User: The target is the YrbA protein from a Gammaproteobacteria bacterium.

Target sequence: MSPEDVKKLIEDGVEGAEAIISGEGCSLEATIISDVFEGKSMLAEQKMVYATVNHLIQSGELHALGIKAYTQAEWDEQQGG

Starting antibody Fv, numbered sequentially along each chain: VH: EVKLLESGPGLVAPSESLSITCTISGFDFKKAVVSWIRQPPGKGLEWLGVIGTKGKTTFNSLFKSRLSITRDNSKSQVFLEMDSLQTDDTAMYYCAKLQSGRKRSYWGQGTSVTVSS VL: EIVMTQSPKFMSTSIGDRVNITCKATQNIENYVTWYQQKPGQSPQALIFLASVRATGVPARFTGSGSGTDFTLTINNVKSEDLADYFCLQNFDKEKTFGSGTKLEIK

Here is the predicted structure of the unmutated complex.
């Protein structure tokens, strides 16, 4: 299982998302950008993302996945402002 | 394609005000988050501030007492105003989308401002 | 204010060399660092964001590393077109801060 595999699973499973994967080995961090997160709680956002990769967590291929979810506007402000 | 273009006065007398207009095209302006950065001649980059999609602003604390950033969605423009200019405010002034889209930054070509008596 | 201490200020290198440019933050900023390249007479352009993710179109010889307070931009196999000023930016805080810059010369 590669970071690119994780990226693809998240992007396929979360509407309109871009996923940026960082970290090493089986302990990864995902930054996910999608307007689908508008108005959602942190818990709801995390559940949406974990659903796309739960099978990798259950199999032990993915040990840990940190999640940072942003709408596009939140991301742009974080990066430039 | 996203383009930003700065338009400013060029020359400003000391103690006067600066006004620069950034015009944005090739992007849905209502969704644009725009930053202002300056670069004094031969020196590094200084981040001045940012305006969000709903008009919320954040400023560099060193400049915040004399900066204003506003936007006009009907013209696809963002405005930088700076008061009480001194000669050390001489710089190239840029507007930018520092992280527009997911992997690209977009900068204007910059406009040169000289503060001289 | 988060200060980014960038070093070296100047570097002279040869084509094919490996170059390391560092930034140190005054506090933990996780991985919220962007590296910019500014070629002579041009506006800056992003190379690396989130400390290690290459921007679109950036050659693989540019790599970023580090987290927390210490960050490095590495240029492997330096080419003549890499003549530029390089800047780090912290974008962890609401108030963004650039490093002072590194001028890279090719001898």
């Amino acid at each position: 299982m590669s970071p690119e595999d994780v990226k693809k699973l998240i992007e396929d499973g979360v509407e309109g998302a871009e996923a940026i994967i960082s970290g090493e080995g089986c302990s990864l961090e995902a930054t996910i950008i999608s307007d689908v997160f508008e108005g959602k709680s942190m818990l709801a956002e995390q559940k949406m993302v974990y659903a796309t990769v739960n099978h990798l967590i259950q199999s032990g291929e993915l040990h840990a996945l940190g999640i940072k979810a942003y709408t596009q506007a939140e991301w742009d402000e974080q990066q430039g402002g | 394609e996203v383009k930003l273009l700065e338009s400013g006065p060029g020359l400003v007398a000391p103690s006067e005000s600066l006004s620069i207009t950034c015009t944005i095209s090739g992007f849905d302006f209502k969704k644009a988050v725009v930053s202002w950065i300056r670069q004094p001649p031969g020196k590094g980059l200084e981040w001045l501030g940012v305006i969000g999609t709903k008009g919320k602003t954040t400023f560099n604390s060193l400049f915040k007492s004399r900066l204003s950033i506003t936007r006009d969605n009907s013209k696809s423009q963002v405005f930088l105003e700076m008061d009480s200019l001194q000669t050390d405010d001489t710089a190239m002034y840029y507007c930018a989308k520092l992280q527009s889209g997911r992997k690209r930054s977009y900068w204007g070509q910059g406009t040169s401002v000289t503060v001289s008596s | 204010e988060i200060v980014m201490t960038q070093s070296p200020k100047f570097m002279s290198t040869s084509i094919g060399d490996r170059v390391n440019i560092t930034c140190k933050a005054t506090q933990n900023i996780e991985n919220y660092v962007t590296w910019y390249q500014q070629k002579p007479g041009q506006s800056p352009q992003a190379l690396i964001f989130l400390a290690s993710v290459r921007a679109t179109g950036v050659p693989a010889r540019f790599t970023g590393s580090g987290s927390g307070t210490d960050f490095t931009l590495t240029i492997n196999n330096v080419k003549s077109e890499d003549l530029a000023d390089y800047f780090c930016l912290q974008n962890f805080d609401k108030e963004k801060t650039f490093g002072s810059g590194t001028k890279l010369e090719i001898k």

Model: Every structure and binding outcome here is predicted by computation, and none is measured.

User: What does heavy-chain L98V/light-chain D93L do?

Model: Predicted affinity falls. In CDR-H3, Leu98 rests against target Gly80, whereas the shorter valine meets Gln79 and Gly81. Heavy-chain Arg102 also loses its salt bridge to target Glu18. Light-chain position 93 makes no lasting contact either way, but neither change is tested alone.

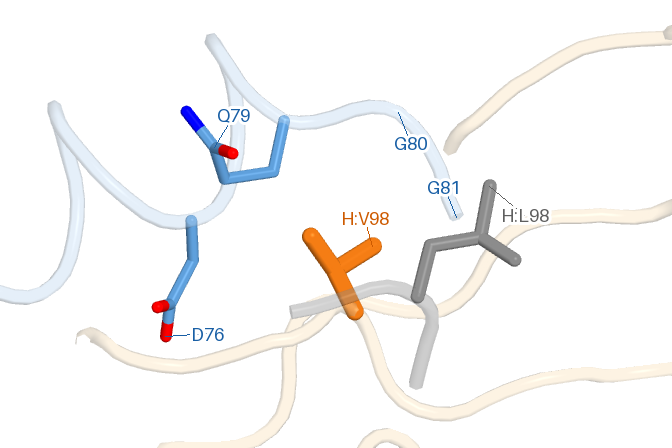
Heavy-chain L98V near target Gln79, Gly80 and Gly81, with the old side chain gray, the new one orange and target residues blue. Each close-up shows one of several predicted models, with close polar atoms joined by dashes; some don't hold up in repeat predictions, and the text doesn't count them.

User: And heavy-chain Q99F/light-chain F49M?

Model: This mutant ranks worse. Heavy-chain Phe99 keeps glutamine's contact with target Gln79 and adds a backbone hydrogen bond to Gly81. However, light-chain framework Phe49 covers target Ile20 and Trp75, while methionine only grazes Ile20. Losing the ring over that hydrophobic patch may be the cost.

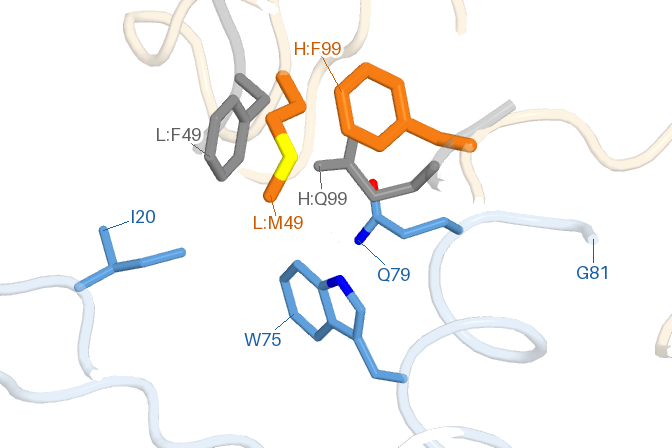
Heavy-chain Q99F/light-chain F49M with target Ile20, Trp75, Gln79 and Gly81.

User: What about heavy-chain G52D/light-chain F92A?

Model: The modelled interface deteriorates. In CDR-H2, Gly52 just brushes target Glu77, and aspartate puts a like charge beside it, probably causing repulsion. In CDR-L3, the backbone hydrogen bond from Phe92 to target Gln78 disappears with alanine. Either change could be responsible.

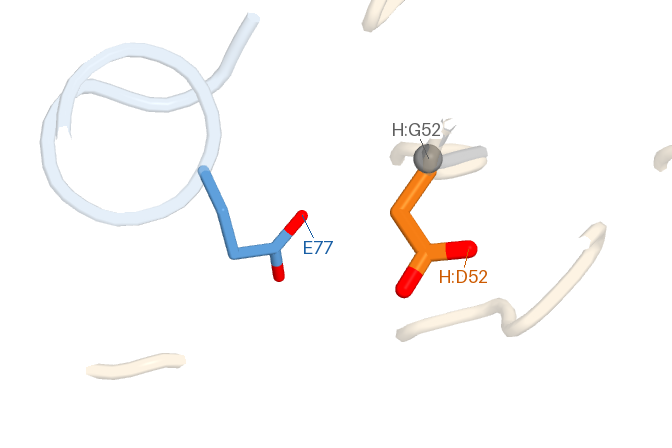
Heavy-chain G52D beside target Glu77.

User: How does heavy-chain Q99L/light-chain A55L fare?

Model: Predicted affinity rises sharply, and this becomes the current lead. Heavy-chain Leu99 lies against target Gln79 as glutamine did, and light-chain position 55 has no stable target contact before or after. Heavy-chain Lys97 reaches target Gly81, but hydrogen bonds to the Gln79 and Gly80 backbone are lost. The contacts don't explain so large a gain, and neither change can claim it alone.

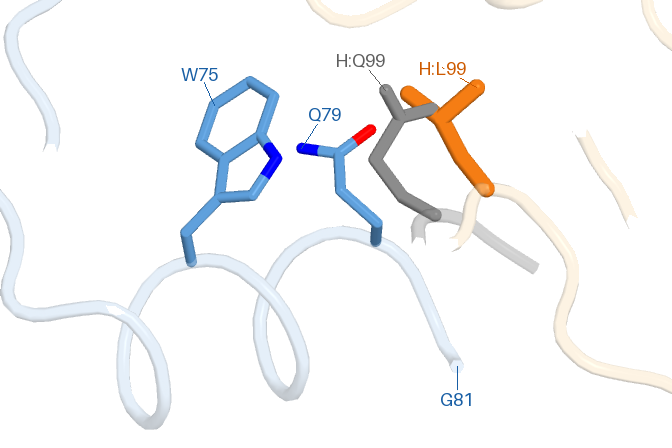
Heavy-chain Q99L with target Trp75, Gln79 and Gly81.

User: With that pair carried forward, what does heavy-chain L98Q/R102Y do?

Model: It is less likely to bind than the current lead, by the model. Heavy-chain position 98 trades target Gly80 for Gln79. Heavy-chain Arg102 touches target Ile20 and forms a salt bridge with Glu18, while uncharged tyrosine only skims Glu18. That loss may contribute.

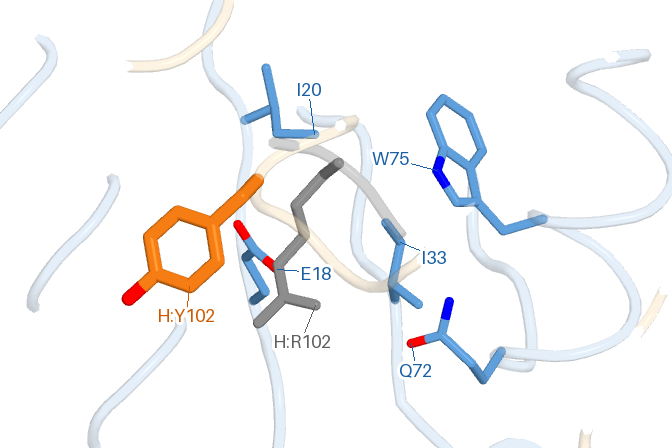
Heavy-chain R102Y near target Glu18, Ile20 and Trp75.

User: And heavy-chain G101S alone?

Model: It ranks about the same, so the current lead stays. This CDR-H3 glycine lightly touches target Gln72, Trp75 and Asp76, and serine is similarly loose against Glu18, Gln72 and Trp75. A small side chain seems to fit without adding anything.

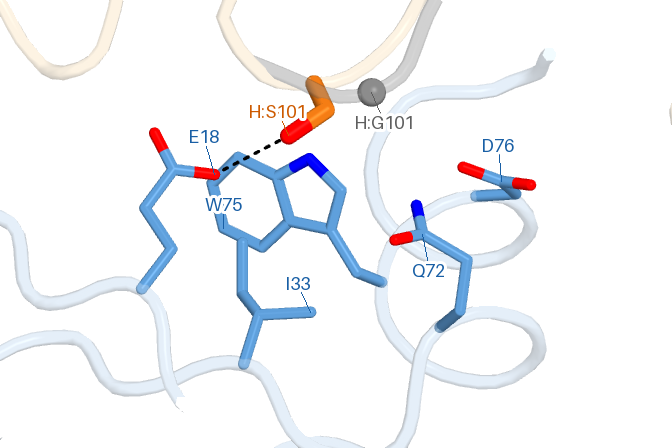
Heavy-chain G101S among target Glu18, Gln72, Trp75 and Asp76.

User: What happens with heavy-chain R102K?

Model: Predicted affinity is essentially unchanged, and the change isn't kept. Lysine preserves the positive charge and the salt bridge to target Glu18, while giving up arginine's contact with Ile20. That contact appears dispensable here.

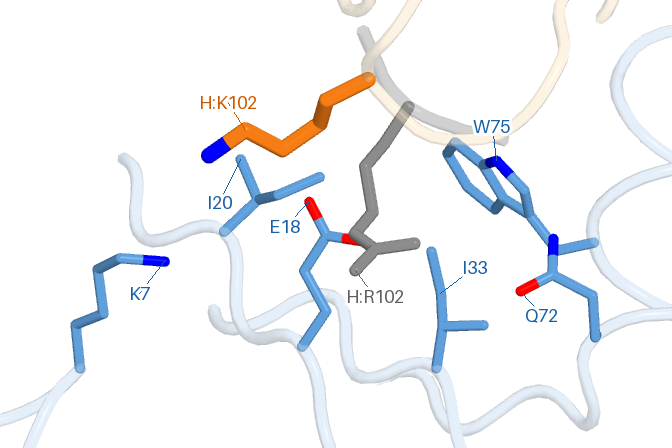
Heavy-chain R102K near target Glu18 and Ile20.

User: How about heavy-chain V33Y/S100Q?

Model: This one ranks worse. In CDR-H1, Val33 touches target Asp76, Glu77 and Gly81, but tyrosine misses Gly81. Heavy-chain Ser100's faint contact with that glycine also vanishes with glutamine. Heavy-chain Val50 and Lys97 lose target Gly80 and Gly81 respectively, suggesting that the added bulk unsettles the target's C-terminal tail.

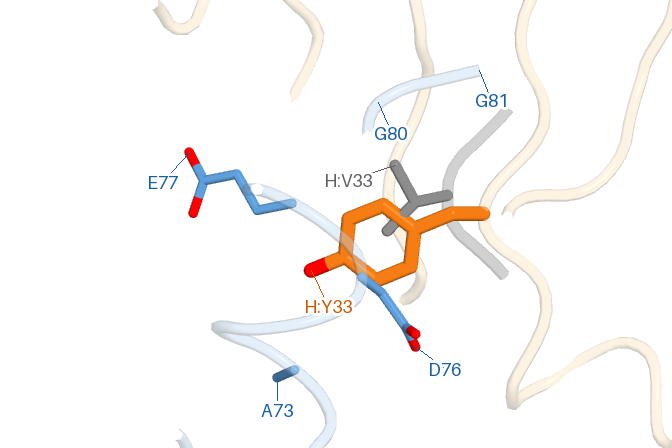
Heavy-chain V33Y with target Asp76, Glu77, Gly80 and Gly81.

User: What does light-chain E30Y do?

Model: Predicted affinity falls steeply. Glu30, in CDR-L1, forms a salt bridge with target Lys68, whereas tyrosine finds no lasting partner. Light-chain Asn31 also loses a hydrogen bond to target Glu29, and light-chain Tyr32 no longer packs against Lys68. Since this is a single change, the charge pair looks like an anchor for the loop.

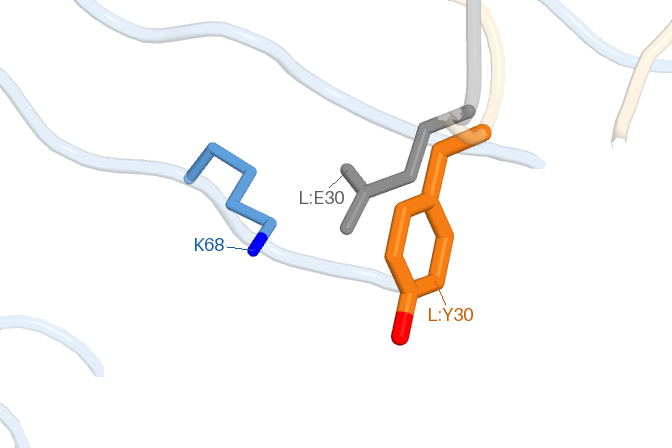
Light-chain E30Y beside target Lys68.

User: And heavy-chain G101F/light-chain L50E?

Model: By the model, it is far less likely to bind. The complex can't be placed reliably, so the new contacts are unknown. In the current lead, heavy-chain Gly101 sits near target Trp75, and Leu50 of CDR-L2 leans on target Thr31 and Trp75. A bulky ring and a charge on this largely nonpolar surface could each be disruptive.

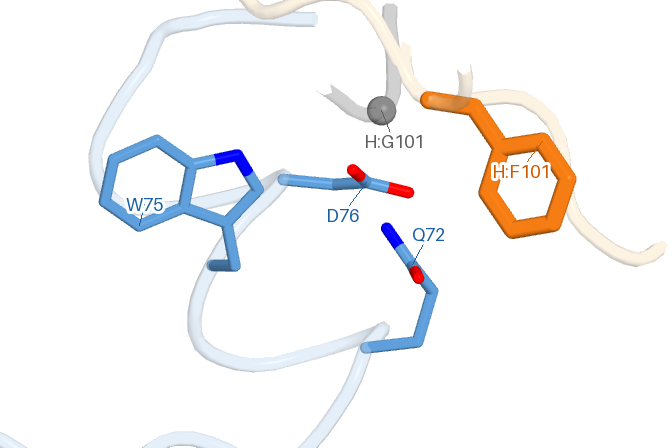
Heavy-chain G101F, laid onto the earlier design's pose, with target Gln72, Trp75 and Asp76.

User: What about heavy-chain L98P?

Model: The modelled interface improves, making this the current lead. Contact at heavy-chain position 98 shifts from target Gly80 to Gly81, and heavy-chain Leu99 gains a backbone hydrogen bond to Gly81. Heavy-chain Trp47 takes over from Ser35 and Val50 in holding target Gly80. Proline restricts the backbone, so it may shape CDR-H3 to receive the tail.

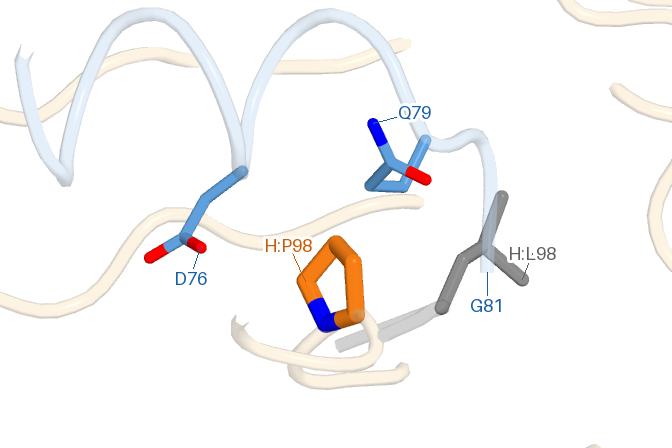
Heavy-chain L98P with target Asp76, Gln79 and Gly81, the old binder laid onto the new pose.

User: With the proline carried forward, how does light-chain Y32F do?

Model: Predicted affinity holds about level, and the current lead stands. Removing the CDR-L1 tyrosine's hydroxyl costs its hydrogen bonds to target Lys68 and Tyr70, but the ring lies against Lys68. Those bonds seem replaceable.

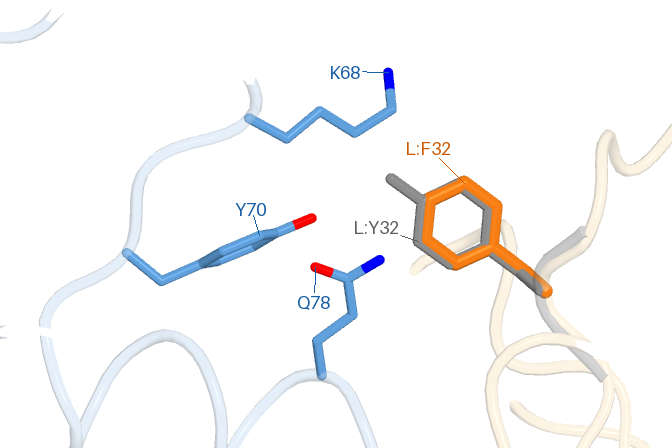
Light-chain Y32F with target Lys68, Tyr70 and Gln78.

User: And heavy-chain G101W/light-chain L50S?

Model: The mutant ranks worse. Where glycine made only light contact, heavy-chain Trp101 hydrogen-bonds to target Glu18 and spreads across Ala19, Ile20, Ile33 and Trp75. Light-chain Ser50, though, scarcely reaches target Trp75 and loses leucine's contact with Thr31. The new packing may not repay that loss, or the tryptophan may carry its own cost.

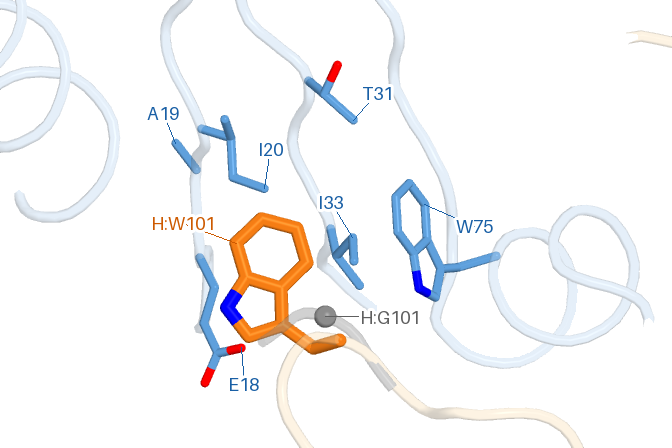
Heavy-chain G101W with target Glu18, Ile20, Ile33 and Trp75.

User: What does heavy-chain R102Y/light-chain L50T do?

Model: Predicted affinity falls. In the current lead, heavy-chain Arg102 hydrogen-bonds to target Glu18 through its backbone, and tyrosine replaces this with packing against Glu18 and Ile20. Light-chain Thr50 only brushes target Ile20 and Trp75, leaving Thr31. A smaller, more polar residue probably covers this patch poorly, though the two effects can't be separated.

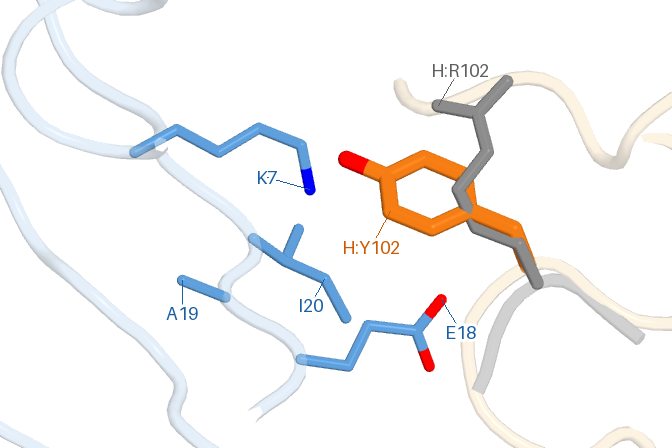
Heavy-chain R102Y near target Glu18, Ala19 and Ile20.

User: How about heavy-chain P98Q/light-chain V53A?

Model: The modelled interface deteriorates. Heavy-chain position 98 moves from target Gly81 to Gln79. Next to it, heavy-chain Leu99 loses target Gln79 and its bond to Gly81, and heavy-chain Ser100 loses a hydrogen bond to target Asp76, consistent with proline organizing the loop. In CDR-L2, alanine also gives up most of Val53's contact with target Ile20, so the cause may be shared.

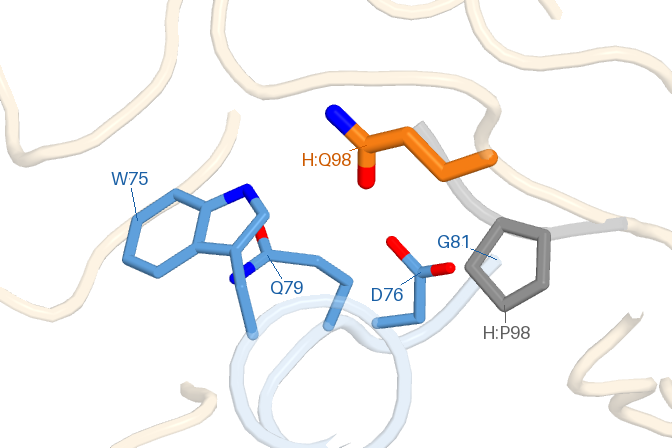
Heavy-chain P98Q with target Asp76, Gln79 and Gly81.

User: And heavy-chain P98A alone?

Model: It is less likely to bind, by the model. Alanine touches target Asp76 instead of Gly81, and light-chain Tyr36 stops packing against that glycine. New light-chain hydrogen bonds to target Gln78 and Gln79 don't compensate. This suggests that proline's ring matters, beyond its small size.

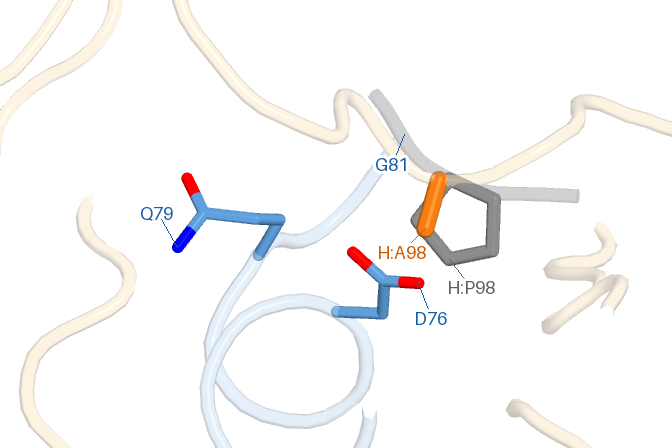
Heavy-chain P98A with target Asp76, Gln79 and Gly81.

User: What happens with heavy-chain G52N/light-chain L50F?

Model: It ranks worse. Heavy-chain Asn52 turns a glancing contact with target Glu77 into a hydrogen bond, but heavy-chain Lys56 loses its salt bridge to that residue. Light-chain Phe50 keeps target Thr31 and Trp75 and adds Ile20, which light-chain Val53 loses. Each larger side chain seems to gain at a neighbor's expense.

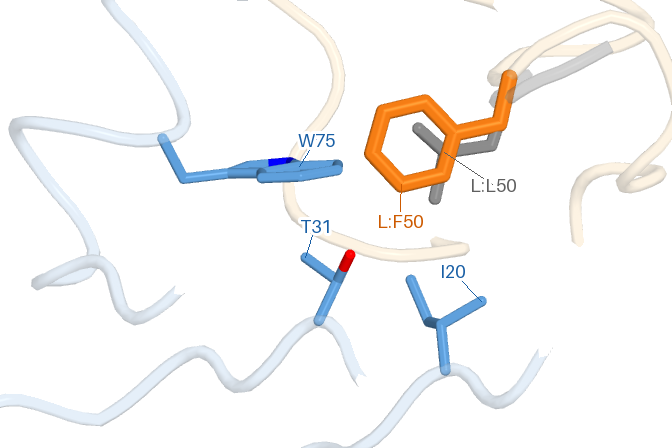
Light-chain L50F against target Ile20, Thr31 and Trp75.

User: Which design is best overall, and what does this target want from a binder?

Model: The best carries heavy-chain L98P/Q99L and light-chain A55L. It ranks far better than the start, with a confidently predicted interface.

Final sequence: VH: EVKLLESGPGLVAPSESLSITCTISGFDFKKAVVSWIRQPPGKGLEWLGVIGTKGKTTFNSLFKSRLSITRDNSKSQVFLEMDSLQTDDTAMYYCAKPLSGRKRSYWGQGTSVTVSS VL: EIVMTQSPKFMSTSIGDRVNITCKATQNIENYVTWYQQKPGQSPQALIFLASVRLTGVPARFTGSGSGTDFTLTINNVKSEDLADYFCLQNFDKEKTFGSGTKLEIK

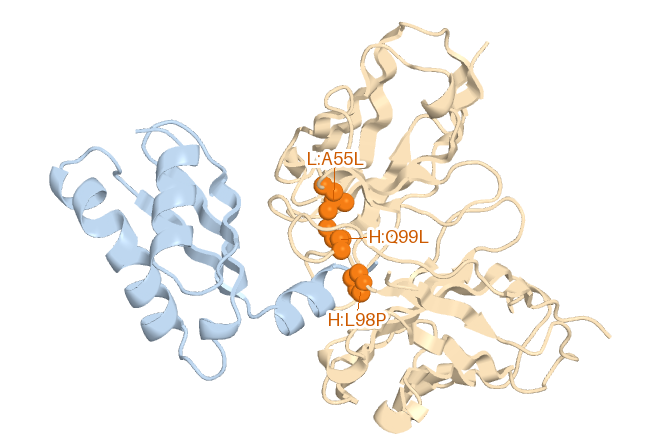
The final complex, with the target pale blue, the binder pale orange and side chains that differ from the start as orange spheres.

The predictions favor enclosing the target's tail, Gln78 to Gly81, between the two chains. Proline is the preferred residue tried at heavy-chain 98, supported by heavy-chain Trp47 and Trp107 and light-chain Tyr36, Asn91 and Lys96. Leucines at heavy-chain 99 and light-chain 55 are favored as a pair.

They also favor matching charges, most clearly light-chain Glu30 opposite target Lys68. Heavy-chain Lys56 pairs with target Glu77, and either arginine or lysine suits heavy-chain 102 near target Glu18. Light-chain 32 accepts tyrosine or phenylalanine. The target surface of Ile20, Thr31 and Trp75 appears to want the hydrophobic cover of light-chain Phe49, Leu50 and Val53.

The clearest things to avoid are losing light-chain Glu30 or heavy-chain Pro98. On weaker evidence from paired changes, the predictions also disfavor large rings at heavy-chain 33, 101 and 102, replacing heavy-chain Gly52, especially with an acid, and making light-chain 50 polar or bulkier.